Shaping a nanobody against a DUF211 protein

The target is a DUF211 domain-containing protein from Thermoprotei, and the sequence used may be just one domain of it. The site spans two helices and the loops beside them, mixing acidic side chains with nonpolar surface.

The target sequence is: MIKRLVLDVLIPIKGPSIVDIAENLSRVKGVNAVNITVKEVDVETQNIIVVIEGENIDFGETRVLIEELGGVIHSVDQVVAGKKIVEVPREIYEEL

The starting nanobody sequence is: EVQLVESGGGLVQAGGSLRLSCVASGITVETSFLAWYRQPPGNERDWVATIKGDFINYADSVKGRFTVSRDNAKNTLYLQMNSLEPEDTATYYCWDRINRIWGQGTLVTVSS

Structure prediction before any mutation:
């Protein structure tokens, strides 16, 4: 059961905004909350961090929707699965 | 009230071409966040293309064969389908991603 996904995503500047993407992702089955933070902006693209929390999140549906909206997933930076969320210990987080 | 009406579907032989129309009311196609989807017989709806402003994106299965365009004066979205294959047989739908409104669909049948 996936409860959190943290995705590193590249989106085009001339496409759907992070507002559009967040609103569309929030309606995916199993999603309770979405946070999108801009990491870097280039001439043609934005690099964003997409945090999705919920219950039994479908990664396949999430990936497909991001791609439909013009996003390319660079990496899956965090996945939390199971009955509850386990946070990254402080010592490990500071190394990251 | 937002309405989307698809037309232009029909029977076409493999290798042929067809242009679908989606006439919109209650929204402005030029600035809308729209998509084409298709539903093959007995299957779920599949994404075909997305358009918002100058941004257009296509599913891999249709890249190079299908082209989205619009006529802002007629408030109409188009899907030009070339090099049609039997696997393109489906009911084609226009979708407004913001208002979450589907059209009623137009059937495309591609025969071998």
């Amino acid at each position: 059961m996936i409860k959190r996904l943290v995705l590193d995503v590249l989106i085009p500047i001339k496409g759907p905004s992070i507002v559009d993407i967040a609103e569309n992702l929030s309606r995916v089955k199993g999603v309770n909350a979405v946070n999108i933070t801009v990491k870097e902006v280039d001439v043609e693209t934005q690099n964003i961090i997409v945090v999705i929390e919920g219950e039994n999140i479908d990664f396949g549906e999430t990936r497909v929707l991001i791609e439909e909206l013009g996003g390319v997933i660079h990496s899956v930076d965090q996945v939390v699965a199971g009955k509850k969320i386990v946070e990254v210990p402080r010592e490990i987080y500071e190394e990251l | 009230e937002v309405q989307l009406v698809e037309s232009g579907g029909g029977l076409v032989q493999a290798g042929g071409s067809l242009r679908l129309s989606c006439v919109a009311s209650g929204i402005t196609v030029e600035t809308s966040f729209l998509a084409w989807y298709r539903q093959p017989p007995g299957n779920e709806r599949d994404w075909v293309a997305t358009i918002k402003g100058d941004f257009i994106n296509y599913a891999d299965s249709v890249k190079g064969r299908f082209t989205v365009s619009r006529d802002n004066a007629k408030n109409t979205l188009y899907l030009q389908m070339n090099s049609l294959e039997p696997e393109d047989t489906a009911t084609y739908y226009c979708w407004d991603r913001i208002n979450r409104i589907w059209g009623q669909g137009t059937l495309v049948t591609v025969s071998s």

Residues are numbered sequentially along each chain, not by an antibody scheme. Every structure and binding effect described here is computed, not measured. Each mutant is built on the reference, the best design so far, and compared with it.

Is the binder mutation F55→D predicted to enhance affinity, reduce it or be neutral? It is predicted to reduce it sharply. In CDR2, F55 lies against the target's G15, P16, L69 and G70, whereas the mutant cannot be placed reliably. This nonpolar patch probably offers a carboxylate nothing in return for the water it must shed.

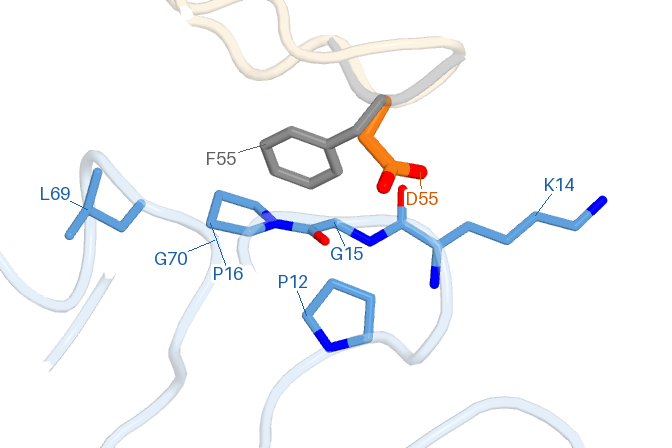
F55→D is overlaid on the reference pose near target P16 and L69, with the old side chain gray, the new one orange and target residues blue. The close-ups each come from a single predicted structure, whose polar contacts are dashed; some don't hold up in repeat predictions, and the text doesn't count them.

A colleague expects R97→S to bind more poorly than the reference; do the predictions agree? Yes, and by a wide margin. The binder's R97, in CDR3, forms a salt bridge with target E68 and leans on L69. With serine, the model finds no dependable pose, plausibly because both charge and reach are gone.

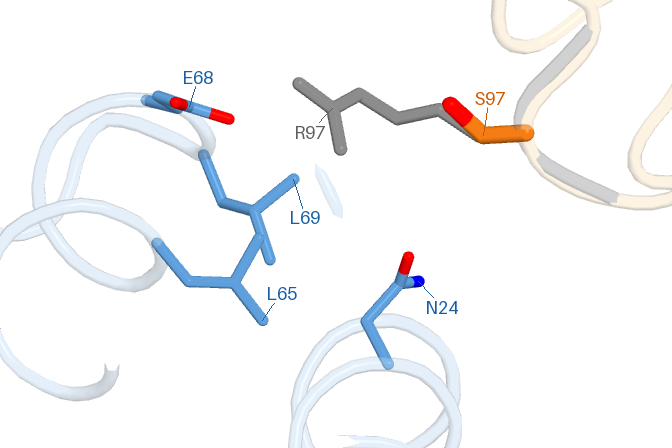
R97→S is overlaid on the reference pose near target L65, E68 and L69.

Does F55→A gain or lose predicted affinity? Neither; it stays about the same. A55 makes no lasting contact, and the binder shifts. Its F33 trades target P16 and D20 for L65, its W47 picks up V64 and E67, and its N57 loses a hydrogen bond to the E67 backbone. Since the ring can go, the trouble with aspartate was probably its charge.

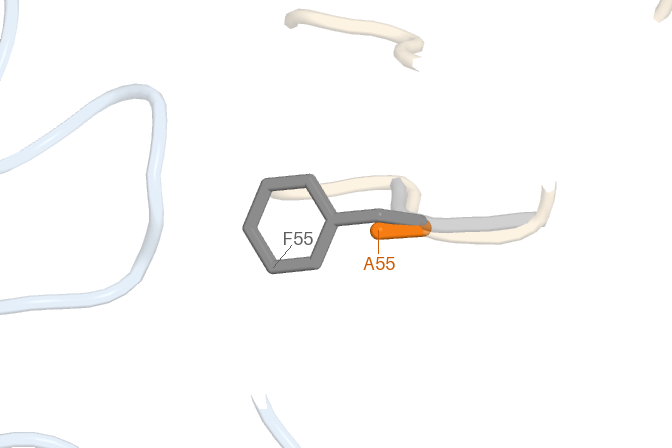
F55→A is shown with the old binder overlaid on the new pose, with no target residue near enough to draw.

Would ordering K52→R with N57→M give a better binder? No, the prediction is a much worse one. In the reference's CDR2, K52 pairs with target D20 and N57 hydrogen-bonds to the E67 backbone. The mutant has no trustworthy placement. Arginine keeps the charge but changes the shape, and methionine gives up the amide; either or both could be responsible.

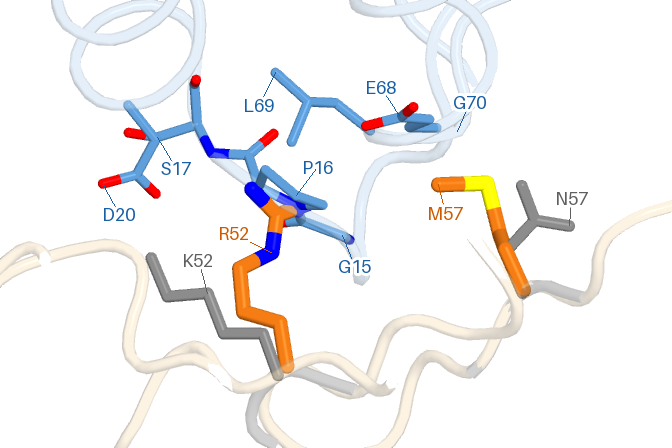
K52→R and N57→M are overlaid on the reference pose near target P16, D20 and E68.

How should F33→E be classified? As strongly affinity-reducing, by prediction. The binder's F33, in CDR1, rests against target P16, D20 and L69, and the mutant settles into no clear pose. Glutamate likely gives up nonpolar contact while bringing a negative charge close to D20.

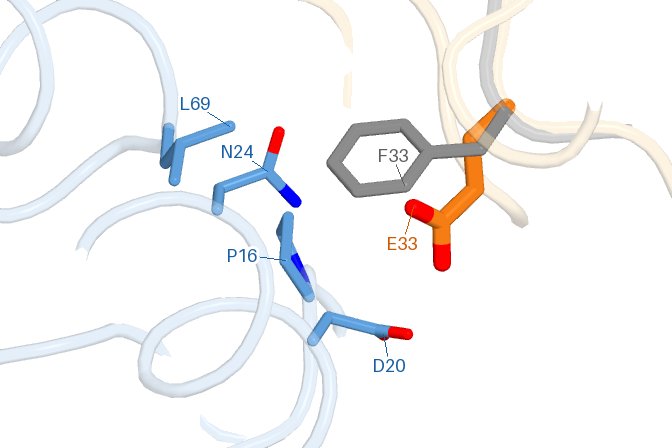
F33→E is overlaid on the reference pose near target P16, D20 and L69.

Is it true that R97→V binds more poorly? Yes, far more poorly in the model, which cannot position it with confidence. Valine is nonpolar but short, and cannot pair with target E68. Taken with serine, this suggests that the position needs arginine's length, its charge or both.

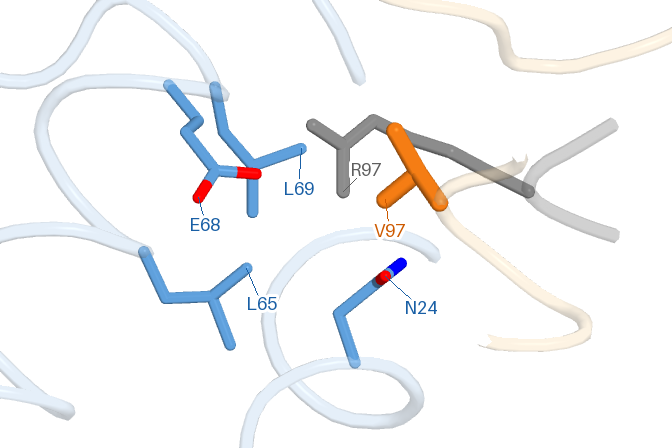
R97→V is shown near target L65, E68 and L69.

Does F55→W gain or lose affinity? It gains predicted affinity. The binder's W55 touches the same target residues as F55: G15, P16, L69 and G70. The contacts alone do not explain the gain, though the larger ring may cover the patch more fully. This mutant becomes the reference.

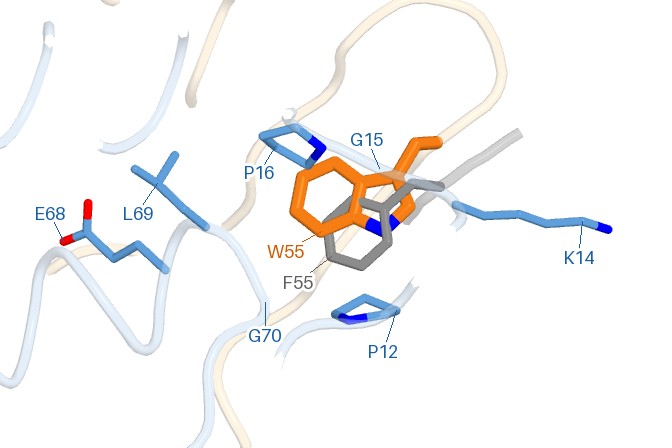
F55→W is shown beside target G15, P16, L69 and G70.

Would K52→D with W55→F be worth ordering? No, it is predicted to be much worse, and its pose is uncertain. Phenylalanine only restores the starting residue, so suspicion falls on the binder's D52. It replaces a salt bridge to target D20 with what is probably repulsion between two acids.

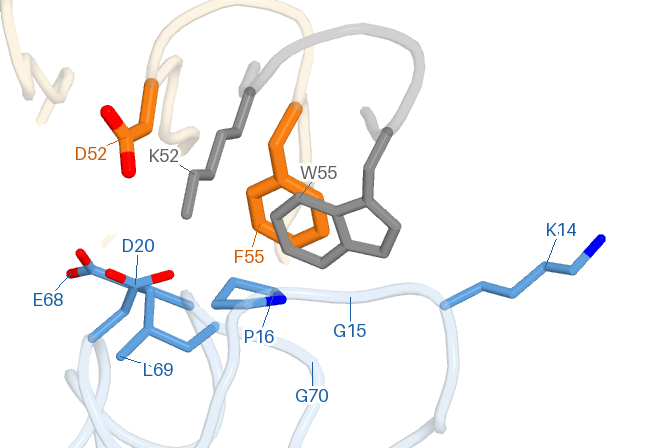
K52→D and W55→F are shown near target P16, D20 and L69.

Is N57→F enhancing, reducing or neutral? It is predicted to enhance affinity. The binder's N57 hydrogen-bonds to the backbone of target E67 and E68, while F57 instead nestles against P12, P16, L69 and G70. The pose shifts: binder F33 leaves P16 and D20 for N24, L65 and E68, and binder K52 loses its salt bridge to D20. The new nonpolar contact apparently outweighs the polar bonds surrendered. This mutant is now the reference.

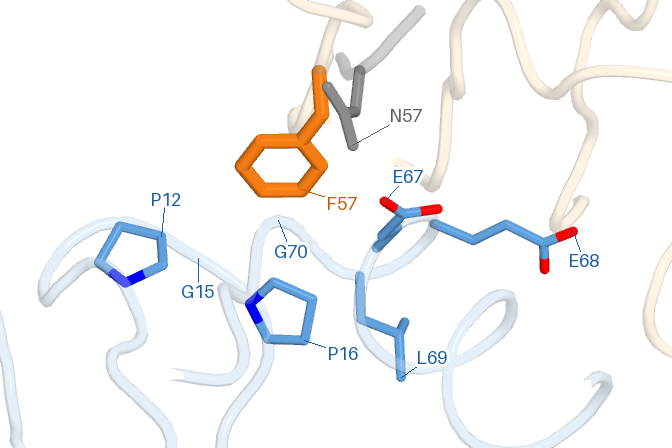
N57→F is shown beside target P12, P16, L69 and G70.

Is a colleague right to expect weaker binding from F57→V with R97→H? Yes, predicted binding is far weaker, with no reliable pose. In the shifted reference, binder R97 bridges to both E61 and E68 and touches L65 on the target. Histidine is shorter and mostly uncharged, and valine offers the P16 patch less surface than F57. Their effects cannot be separated.

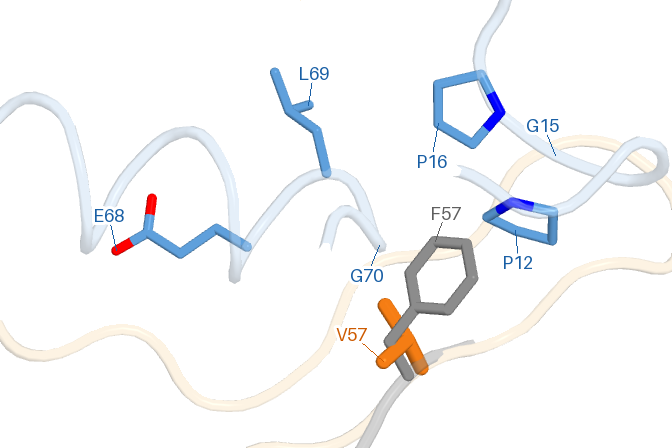
F57→V is shown near target P12, P16, L69 and G70.

Does F57→Y with R97→Q gain or lose affinity? It loses a great deal in the prediction, and its placement is doubtful. Tyrosine keeps the ring that meets target P16 but adds a hydroxyl, while glutamine cannot form salt bridges to E61 and E68. Earlier results at binder position 97 make glutamine a likely cause, leaving tyrosine unjudged.

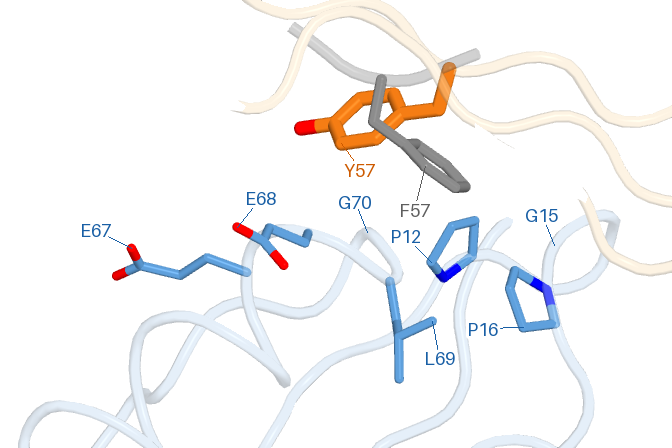
F57→Y is shown near target P12, P16, L69 and G70.

Would R100→I make a better binder? No, a much worse one is predicted. The binder's R100, in CDR3, began close to the like charge of target R27, but in the current reference it hydrogen-bonds to that residue's backbone and pairs with E61. Isoleucine can do neither and holds no consistent contact, which probably explains the drop.

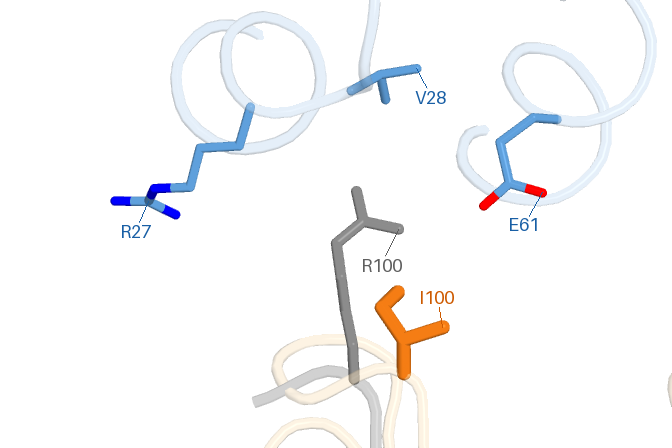
R100→I is shown near target R27, V28 and E61.

In which class does F33→V belong? It is predicted to be strongly affinity-reducing. The binder's F33 now sits against target N24, L65, E68 and L69, and the valine mutant has no convincing pose. Nonpolar character alone seems insufficient here; spanning the two helices may take a broad ring.

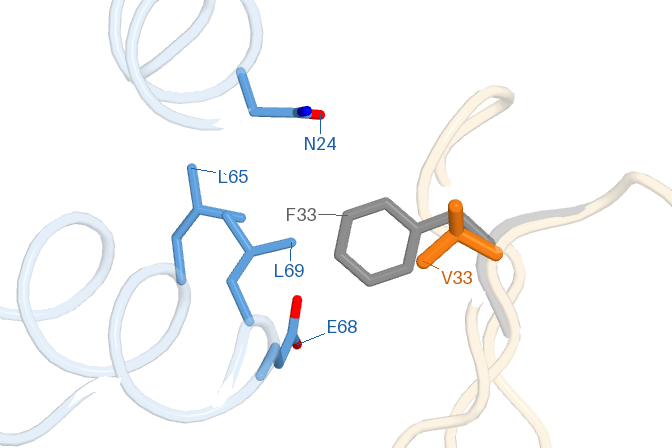
F33→V is overlaid on the reference pose near target N24, L65, E68 and L69.

Is a colleague right to expect weaker binding from K52→Y with W55→F? No, it is predicted to bind more strongly. Binder K52 had been touching only target L69, whereas Y52 lies against P16, D20 and L69 and hydrogen-bonds to N24. F55 keeps the contacts W55 had with K14, G15 and P16. Tyrosine's added contacts are a plausible source of the gain, but neither mutation is tested alone on this reference. Both are carried forward.

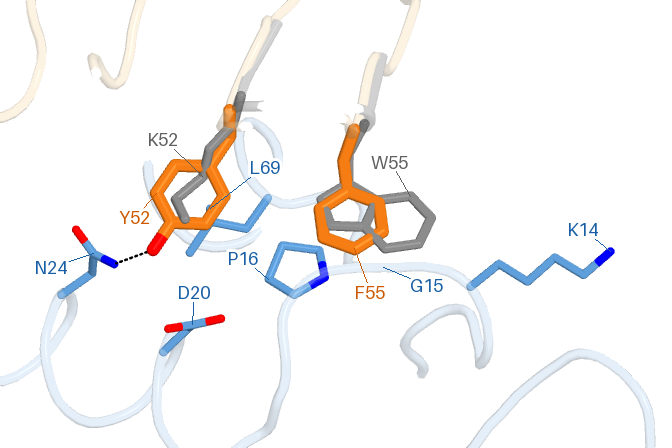
K52→Y and W55→F are shown beside target K14, G15, P16, D20, N24 and L69.

Does T50→I gain or lose affinity? It loses heavily in the model, and no pose can be trusted. The binder's T50, in CDR2, touches target E68 and hydrogen-bonds to its backbone. Isoleucine removes the hydroxyl and adds bulk, so it may both break that bond and crowd the helix.

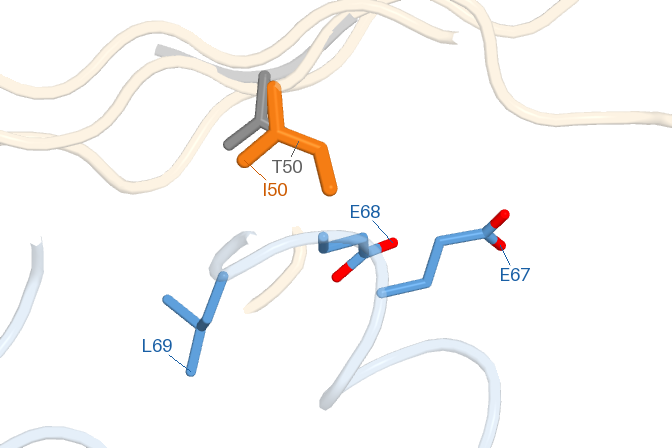
T50→I is overlaid on the reference pose near target E67, E68 and L69.

Would ordering F33→N improve on the reference? No, it is predicted to be far worse. N33 keeps none of the ring's steady contacts with target N24, L65, E68 and L69. Binder Y37 gains contact with E68, but F55 slips off P16 and R100 loses its bond to the R27 backbone. The ring at 33 thus seems to help seat the other loops.

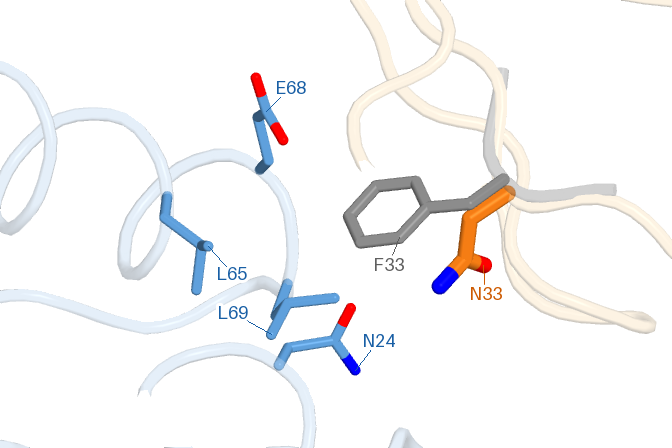
F33→N is shown near target N24, L65, E68 and L69.

The best design overall carries K52→Y and N57→F, with position 55 back at phenylalanine. It is predicted to bind far better than the starting nanobody, and its interface is modelled with confidence.

Its sequence is: EVQLVESGGGLVQAGGSLRLSCVASGITVETSFLAWYRQPPGNERDWVATIYGDFIFYADSVKGRFTVSRDNAKNTLYLQMNSLEPEDTATYYCWDRINRIWGQGTLVTVSS

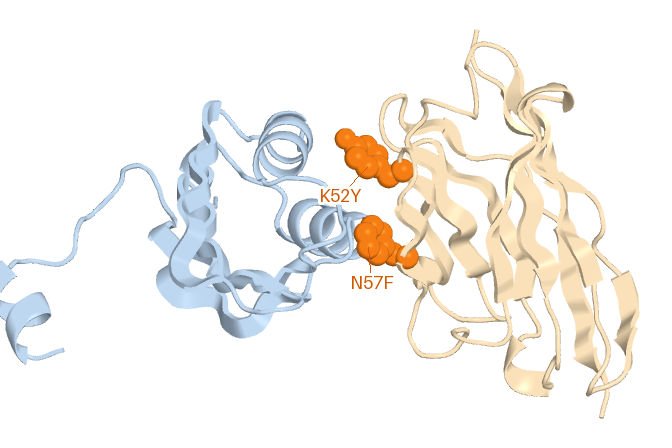
The final complex is shown with the target pale blue, the binder pale orange and the side chains that differ from the start as orange spheres.

The predictions favor a binder that covers the target's nonpolar surface around P16 and L69 with aromatic rings. That means phenylalanine at binder positions 33 and 57, and tyrosine at 52, where it can also hydrogen-bond to N24. Position 55 is more forgiving, accepting phenylalanine, tryptophan and, in the starting design, alanine.

They also favor polar partners for the target's glutamates. Binder R97 pairs with E61 and E68, R100 pairs with E61 and reaches the R27 backbone, and the small hydroxyl-bearing T50 bonds to the E68 backbone. Binder Y37 and W95 hydrogen-bond to E68 too, and W47 rests against E67 and E68, though these positions are untested. The changes the predictions disfavor are acids at 33, 52 or 55, smaller side chains at 33, a bulkier nonpolar residue at 50, and loss of the arginine at 97 or 100.